The target is the transcriptional repressor PaaX-like central Cas2-like domain-containing protein from the Parcubacteria group.

Target sequence: MVERKHIVKFKRFIDSGSKGLDLTKTLLFSVALGEKLSPDLYNKRKVTQAFSGLRRYKFIKKNKNRDIYSLTTKGENRLRHIVIDDIEIKKARNWDGKWRLVMYDLPIRFKKARNAFRWKLKDLGFFQFQKSVWIYPYPCEGEVVFVADFFGVRKYVEILGVNELSDDRKIRYHFGL

Starting minibinder sequence: MSKEETFKKMEELIEYIFEAAERGADREVLERLFDELEELVKEGINSDALRLFLRKFRFDFFRNYLLKQ

A model of the two together, with the target as the first chain:
Amino acid sequence: MVERKHIVKFKRFIDSGSKGLDLTKTLLFSVALGEKLSPDLYNKRKVTQAFSGLRRYKFIKKNKNRDIYSLTTKGENRLRHIVIDDIEIKKARNWDGKWRLVMYDLPIRFKKARNAFRWKLKDLGFFQFQKSVWIYPYPCEGEVVFVADFFGVRKYVEILGVNELSDDRKIRYHFGL
Amino acid sequence: MSKEETFKKMEELIEYIFEAAERGADREVLERLFDELEELVKEGINSDALRLFLRKFRFDFFRNYLLKQ
């Protein structure tokens, strides 16, 4: 059963000790969908402050015809990165004894995209095995492909499944396996 | 069609997808419903971020659907 948590967040604020980022994500989605923003639904002060910030940093703009807001190009880009930041690998309940290696060799013109991809692999929980080789114990090809496509580097990325490493004690310790 | 109408149709289609999955609909049926959902958003809202979100949502849906225990 696929959880519907992402859709529910469109309609409600998340109050589970989340930082202002979750409110910002909810407001950006609400603006993108064309929802009227109502600061009266929850903590008015937080909503007003977050909304003002989005306007000040030009993530949203007012529609000339009505009191309705839309995302600017900057707001669209911000929301796209938030979506990518939310990608997580669901750990399998049991480890299947296999390792997943992500390898890449990107041309220098992709330096910025490479750095972003590396940061995302680290955020996903990958262990850096070599300079351009990252390792993870759970199934993750879909997530890696999705992220690589987002950064435009997919054709330079290889994903390998290996059954055994010569010495995996350090890596097993890192992942609690 | 207004963004508000598009959003309501989007919500209805998402609920229908979950209901169909609960009833064990074929993956092909679910894929077609997601195609419809993505087209609805593309035509009615025109937001790159929402299209990316729907692709991620769709990816998460089938990953979990295939992995349910």
């Amino acid at each position: 059963m696929v959880e519907r948590k992402h859709i529910v967040k469109f309609k409600r604020f998340i109050d589970s000790g989340s930082k202002g980022l979750d409110l910002t994500k909810t407001l950006l989605f609400s603006v993108a969908l064309g929802e009227k923003l109502s600061p009266d639904l929850y903590n008015k002060r937080k909503v007003t402050q977050a909304f003002s910030g989005l306007r000040r940093y030009k993530f949203i703009k007012k529609n000339k015809n009505r009191d309705i807001y839309s995302l600017t190009t900057k707001g669209e880009n911000r929301l796209r990165h938030i979506v990518i930041d939310d990608i997580e690998i669901k750990k399998a309940r049991n480890w299947d004894g296999k390792w997943r290696l992500v390898m890449y060799d990107l041309p220098i013109r992709f330096k910025k995209a490479r750095n972003a991809f590396r940061w995302k692999l680290k955020d996903l929980g990958f262990f850096q095995f070599q300079k351009s080789v990252w390792i993870y114990p759970y199934p993750c090809e879909g997530e890696v492909v999705f992220v690589a496509d987002f950064f435009g580097v997919r054709k330079y990325v290889e994903i390998l499944g290996v059954n055994e490493l010569s010495d995996d004690r350090k890596i097993r310790y890192h992942f609690g396996l | 069609m207004s963004k508000e109408e598009t959003f309501k149709k989007m919500e209805e289609l998402i609920e229908y997808i979950f209901e169909a999955a609960e009833r064990g609909a074929d993956r092909e049926v679910l894929e077609r419903l997601f195609d419809e959902l993505e087209e609805l958003v593309k035509e009615g809202i025109n937001s790159d971020a929402l299209r990316l979100f729907l692709r991620k949502f769709r990816f998460d849906f089938f990953r979990n659907y295939l992995l349910k225990q």

All structures and binding changes here are computed from predicted interfaces rather than measured.

## Candidate 1: K56→E

Binder K56, in helix 3, lies against target V83, D86, I87 and F146. When K56→E is introduced into the starting design, which serves as the first reference, predicted binding declines sharply. The complex can no longer be modelled with confidence. Glutamate probably brings an unwelcome negative charge near target D86, and it has less hydrocarbon to offer the nonpolar neighbors.

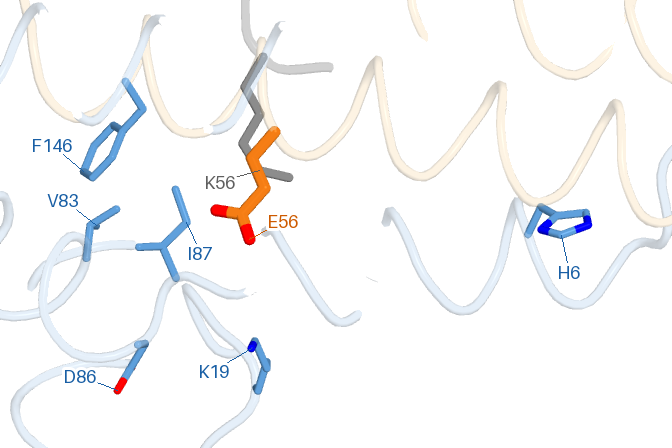
K56→E with target V83, D86, I87 and F146, showing the old side chain in gray, the new one in orange and target residues in blue. These views use one predicted model apiece and draw its polar contacts as dashes; the discussion ignores those that don't recur across predictions.

## Candidate 2: L52→Y

Binder L52, also in helix 3, nestles among target R80, V83, I84, F146 and F150. L52→Y is predicted to be strongly unfavorable for binding. Again no reliable pose emerges. A rigid ring tipped with a hydroxyl may be too bulky and polar for this largely hydrophobic site.

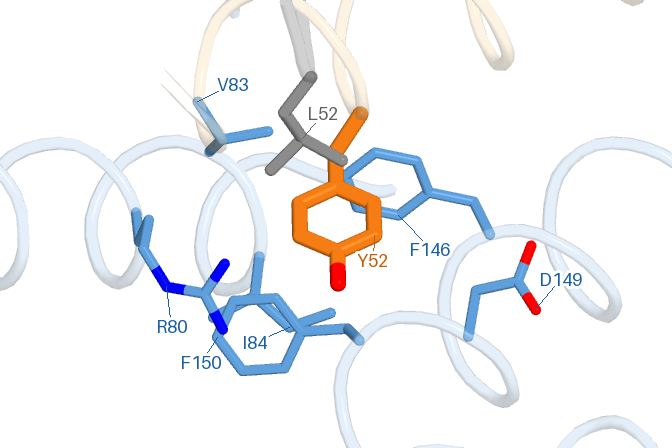
L52→Y with target R80, V83, I84, F146 and F150.

## Candidate 3: D48→P

Near the start of helix 3, binder D48 hydrogen-bonds through its backbone to target E76. D48→P seems to leave predicted affinity intact. Proline cannot donate that bond but rests against E76 instead, while binder L52 loses target I84. Proline often fits the first turn of a helix, which may explain the tolerance. The reference keeps D48.

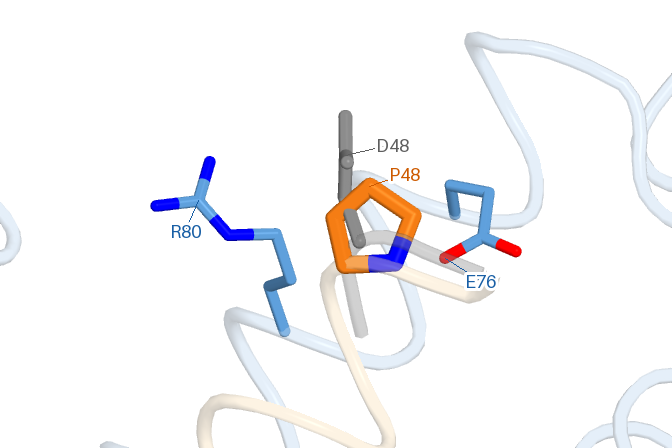
D48→P with target E76 and R80.

## Candidate 4: F7→K

Binder F7, in helix 1, touches target L33 and E35. For F7→K, the prediction is essentially no change in binding. The pose shifts, and lysine contacts target F10 and forms a salt bridge with E35. That pairing may offset the lost packing on target L33 and G34. The mutation is not retained.

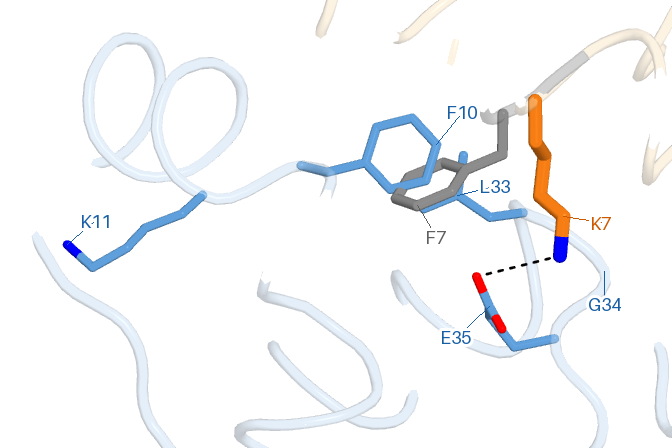
F7→K with target F10, L33, G34 and E35.

## Candidate 5: F57→R

Binder F57, in helix 3, has no consistent contact with the target. When F57→R enters the reference, predicted binding improves. Arginine lies along target F13 and I14 and hydrogen-bonds to S16 and the F13 backbone. The pose shifts, bringing binder K3 and E4 to target V2 and E3. A long side chain with a hydrogen-bonding tip appears to put an idle position to work. This candidate becomes the reference.

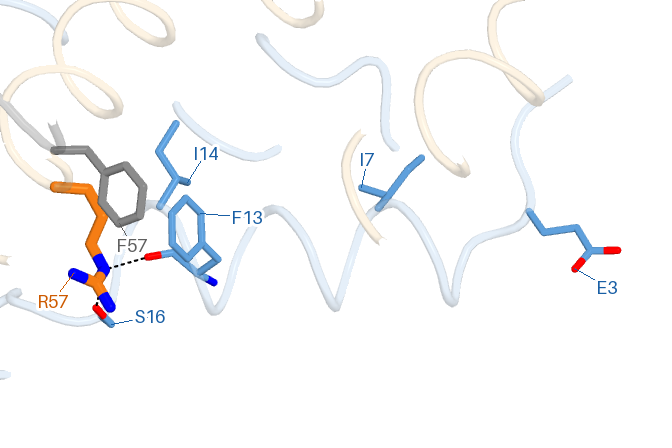
F57→R with target F13, I14 and S16.

## Candidate 6: F34→L

In the new reference, binder F34 in helix 2 packs against target F13. F34→L is unfavorable for predicted binding. Leucine only grazes F13, and although helix 1 gains some contacts, the salt bridge from binder E11 to target K9 disappears. The larger aromatic side chain probably covers the target's ring better, so F34 stays.

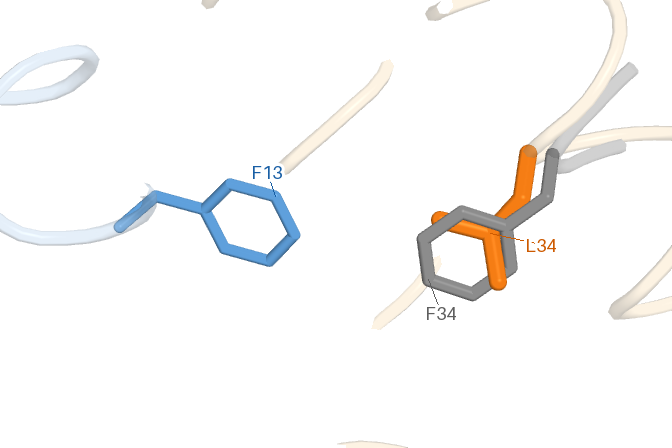
F34→L with target F13.

## Candidate 7: E11→Y

Binder E11, in helix 1, hydrogen-bonds to target H6 and pairs with the charge of K9. E11→Y seems to diminish modelled affinity. In a shifted pose, tyrosine meets target V2 and F10, while binder K3 and E4 lose contacts at the target's N-terminus. The added packing apparently cannot replace the polar interactions, and the reference stands.

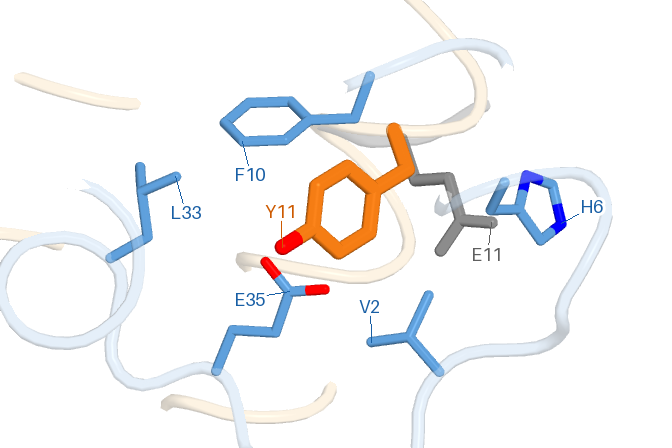
E11→Y with target V2, H6 and F10, the old binder superimposed on the new pose.

## Candidate 8: I45→V

Binder I45, in the loop before helix 3, rests on target F10. The prediction for I45→V is enhanced binding. Valine, one carbon smaller, only brushes target F10 and L33, so the contacts do not explain the gain. This candidate becomes the reference, carrying R57 and V45.

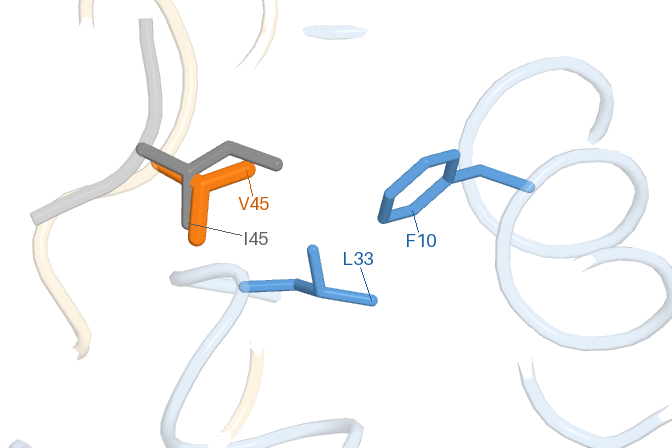
I45→V with target F10 and L33.

## Candidate 9: F18→M

Binder F18, in helix 1, also leans on target F13. With F18→M in the reference, predicted binding holds steady. Methionine scarcely reaches F13, and binder L37 and F53 each lose a contact. Binder V45 and L54 gain packing on target F10 and I14, respectively, which may compensate. The reference keeps F18.

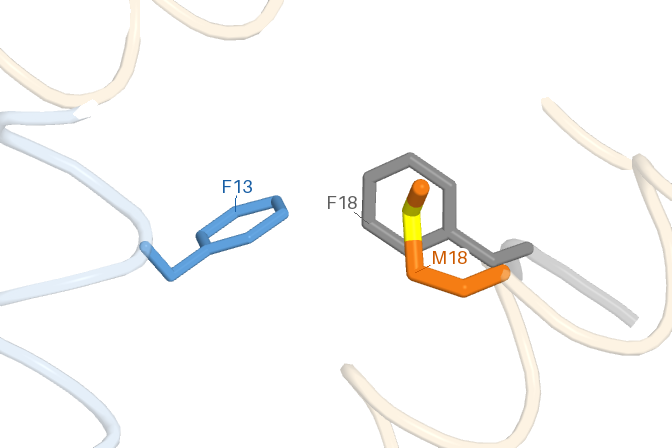
F18→M with target F13.

## Candidate 10: L52→N

Binder L52 now contacts target R80, V83 and F150. L52→N is highly unfavorable for predicted binding. Asparagine keeps V83 and F150 but loses R80, and nearby binder F53 and K56 lose target I14 and V83, respectively. A polar amide is probably costly to bury here. Together with the tyrosine result, this suggests a site suited to a medium-sized, nonpolar side chain, and L52 remains.

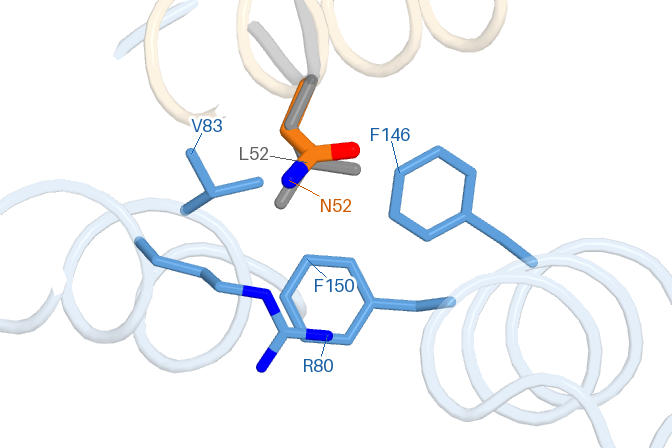
L52→N with target R80, V83 and F150.

## Candidate 11: E4→L

Early in helix 1, binder E4 touches target V2 and E3, hydrogen-bonding to the E3 backbone despite the proximity of two negative charges. E4→L appears to lower predicted affinity. Leucine keeps only V2, and binder F59 loses target F146. The hydrogen bond may be worth more than relief from the repulsion, so E4 is kept.

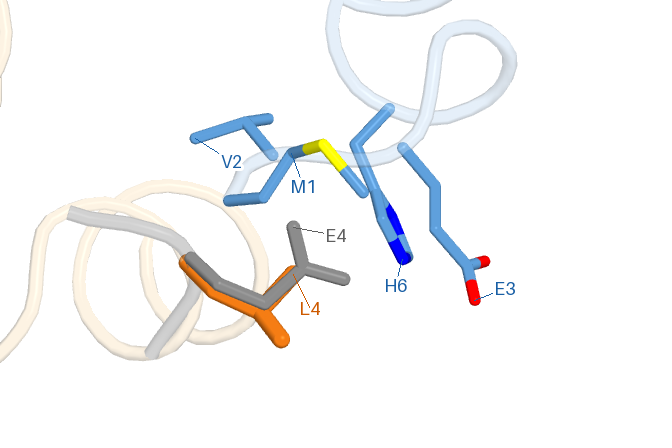
E4→L with target V2 and E3.

## Candidate 12: M10→K

Binder M10, in helix 1, sits against target F10. The computed result for M10→K is a large reduction in binding. Lysine gives up F10 and hydrogen-bonds to the backbone of target L33, while binder K3 and E4 lose N-terminal target contacts. A charge in this hydrophobic patch likely unseats helix 1. The reference is unchanged.

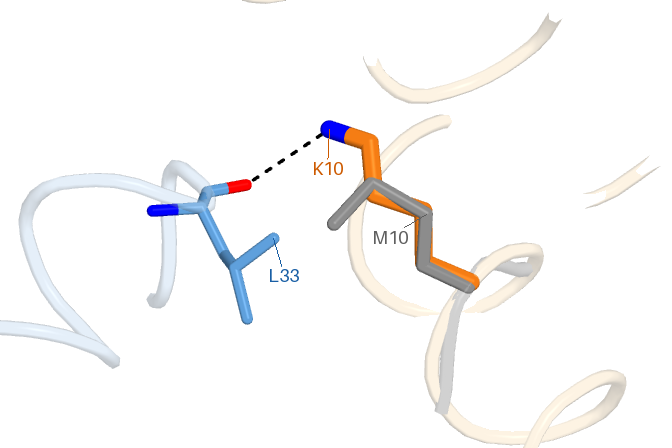
M10→K with target L33, the old binder superimposed on the new pose.

## Candidate 13: R57→F

Binder R57 hydrogen-bonds to the backbone of target F13 and lies against F13, I14 and S16. When R57→F restores the original residue, now alongside V45, predicted binding falls steeply. Phenylalanine again finds no lasting partner, the pose shifts, and binder K3 and E4 lose N-terminal target contacts. The reversal supports the idea that arginine anchors the pose, and R57 stays.

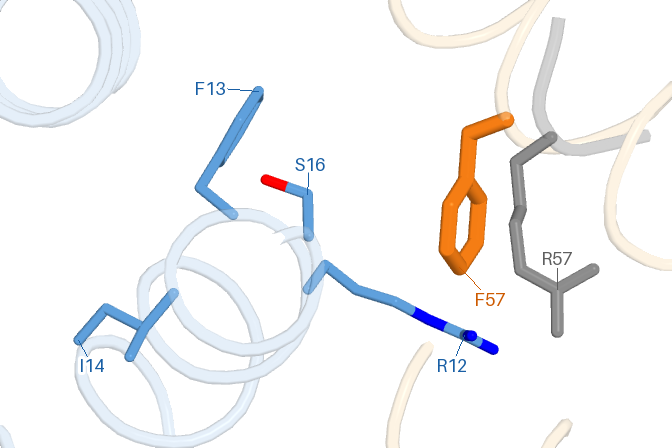
R57→F with target F13, I14 and S16.

## Candidate 14: F59→V

Binder F59, in helix 3, contacts target G142, E143 and F146. F59→V is predicted to be strongly favorable for binding. Valine keeps G142 and E143, while binder R55 takes over the packing on F146 and forms a salt bridge with target D149. Binder K56 gains target D86, although binder A49 loses target R80. Removing the ring plausibly lets helix 3 settle more snugly. This candidate becomes the reference.

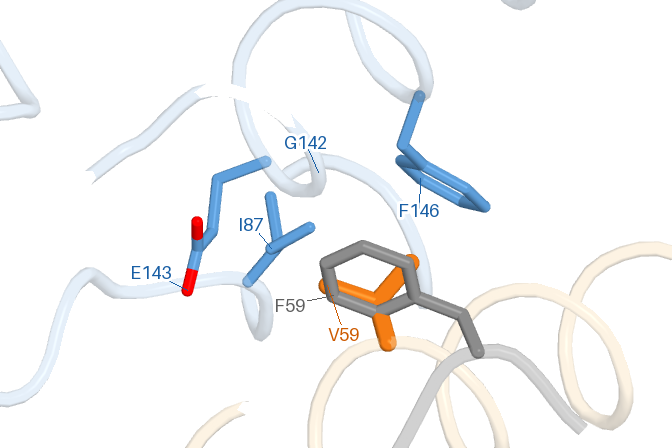
F59→V with target G142, E143 and F146.

## Candidate 15: N64→Q

Late in helix 3, binder N64 hydrogen-bonds to target K90. N64→Q seems to have little effect on predicted affinity. The longer amide makes only slight contact with K90, and the salt bridge from binder R55 to target D149 is lost. Neither interaction appears essential, so that bridge is unlikely to explain the benefit of V59 by itself. The reference keeps N64.

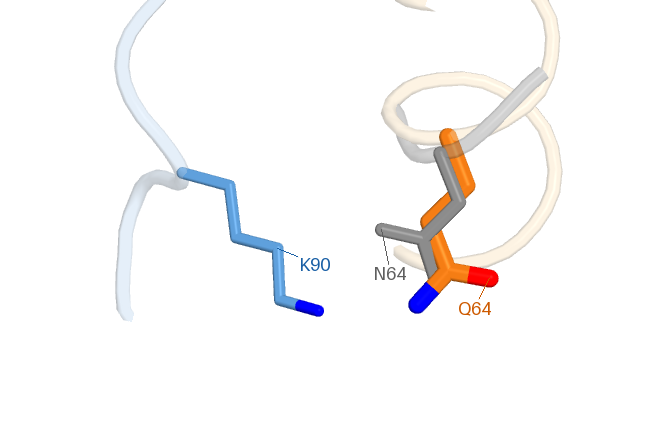
N64→Q with target K90.

## Candidate 16: R57→W

Binder R57 still spans target F13, I14 and S16 and bonds to the F13 backbone. For R57→W, the prediction is reduced binding. Tryptophan touches F13 and hydrogen-bonds to S16, but loses I14 and the backbone bond, while binder E4 lets go of target V2 and E3. Neither aromatic residue tried here matches arginine, probably because neither has its flexible reach and multiple hydrogen-bond donors. R57 is retained.

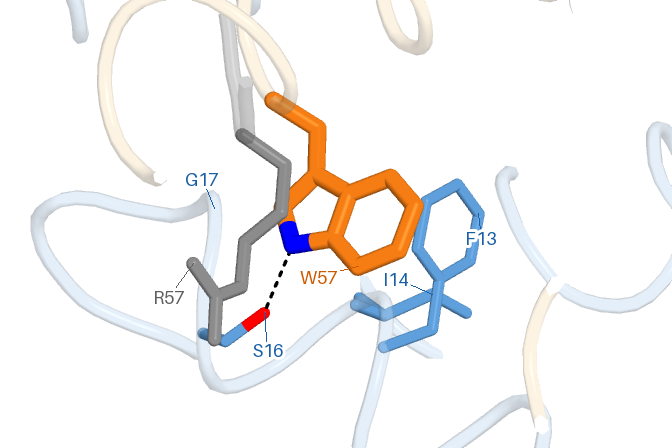
R57→W with target F13, I14 and S16.

## What the predictions favor

The best design is candidate 14, carrying I45→V + F57→R + F59→V. Its interface is confidently modelled, and its predicted binding is far better than that of the start.

Final sequence: MSKEETFKKMEELIEYIFEAAERGADREVLERLFDELEELVKEGVNSDALRLFLRKRRVDFFRNYLLKQ

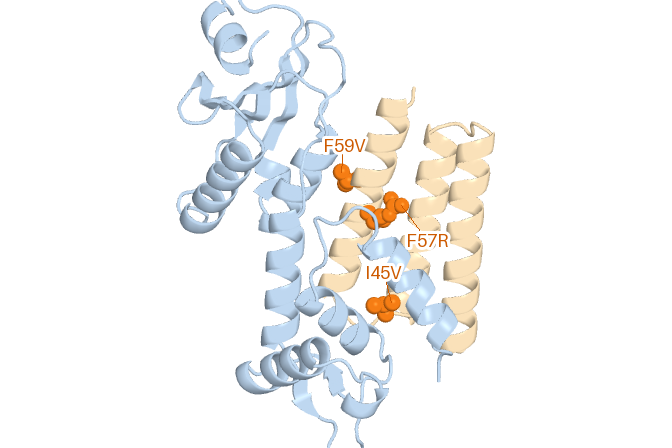
The final complex, with the target in pale blue, the binder in pale orange and side chains that differ from the start as orange spheres.

The predictions favor a binder whose helix 3 carries the interface. It wants leucine at binder position 52 against target V83 and F150, lysine at 56 beside target D86, arginine at 57 reaching the target F13 backbone, and a compact valine at 59 over target G142 and E143. Binder L50 and F53 cover the hydrophobic surface around target I14 and F29, though neither is varied here.

Beyond that helix, the predictions favor nonpolar methionine at binder position 10 against target F10, an aromatic ring at 34 against target F13, and valine at 45. Glutamates at binder positions 4 and 11 supply polar contacts with the target's N-terminal region. Positions 7, 18, 48 and 64 each tolerate the one alternative tried.

The choices to avoid are a negative charge at binder position 56, a bulky or polar residue at 52, a positive charge at 10, aromatic rings at 57 and 59, a smaller side chain at 34, and hydrophobic replacements for the two glutamates.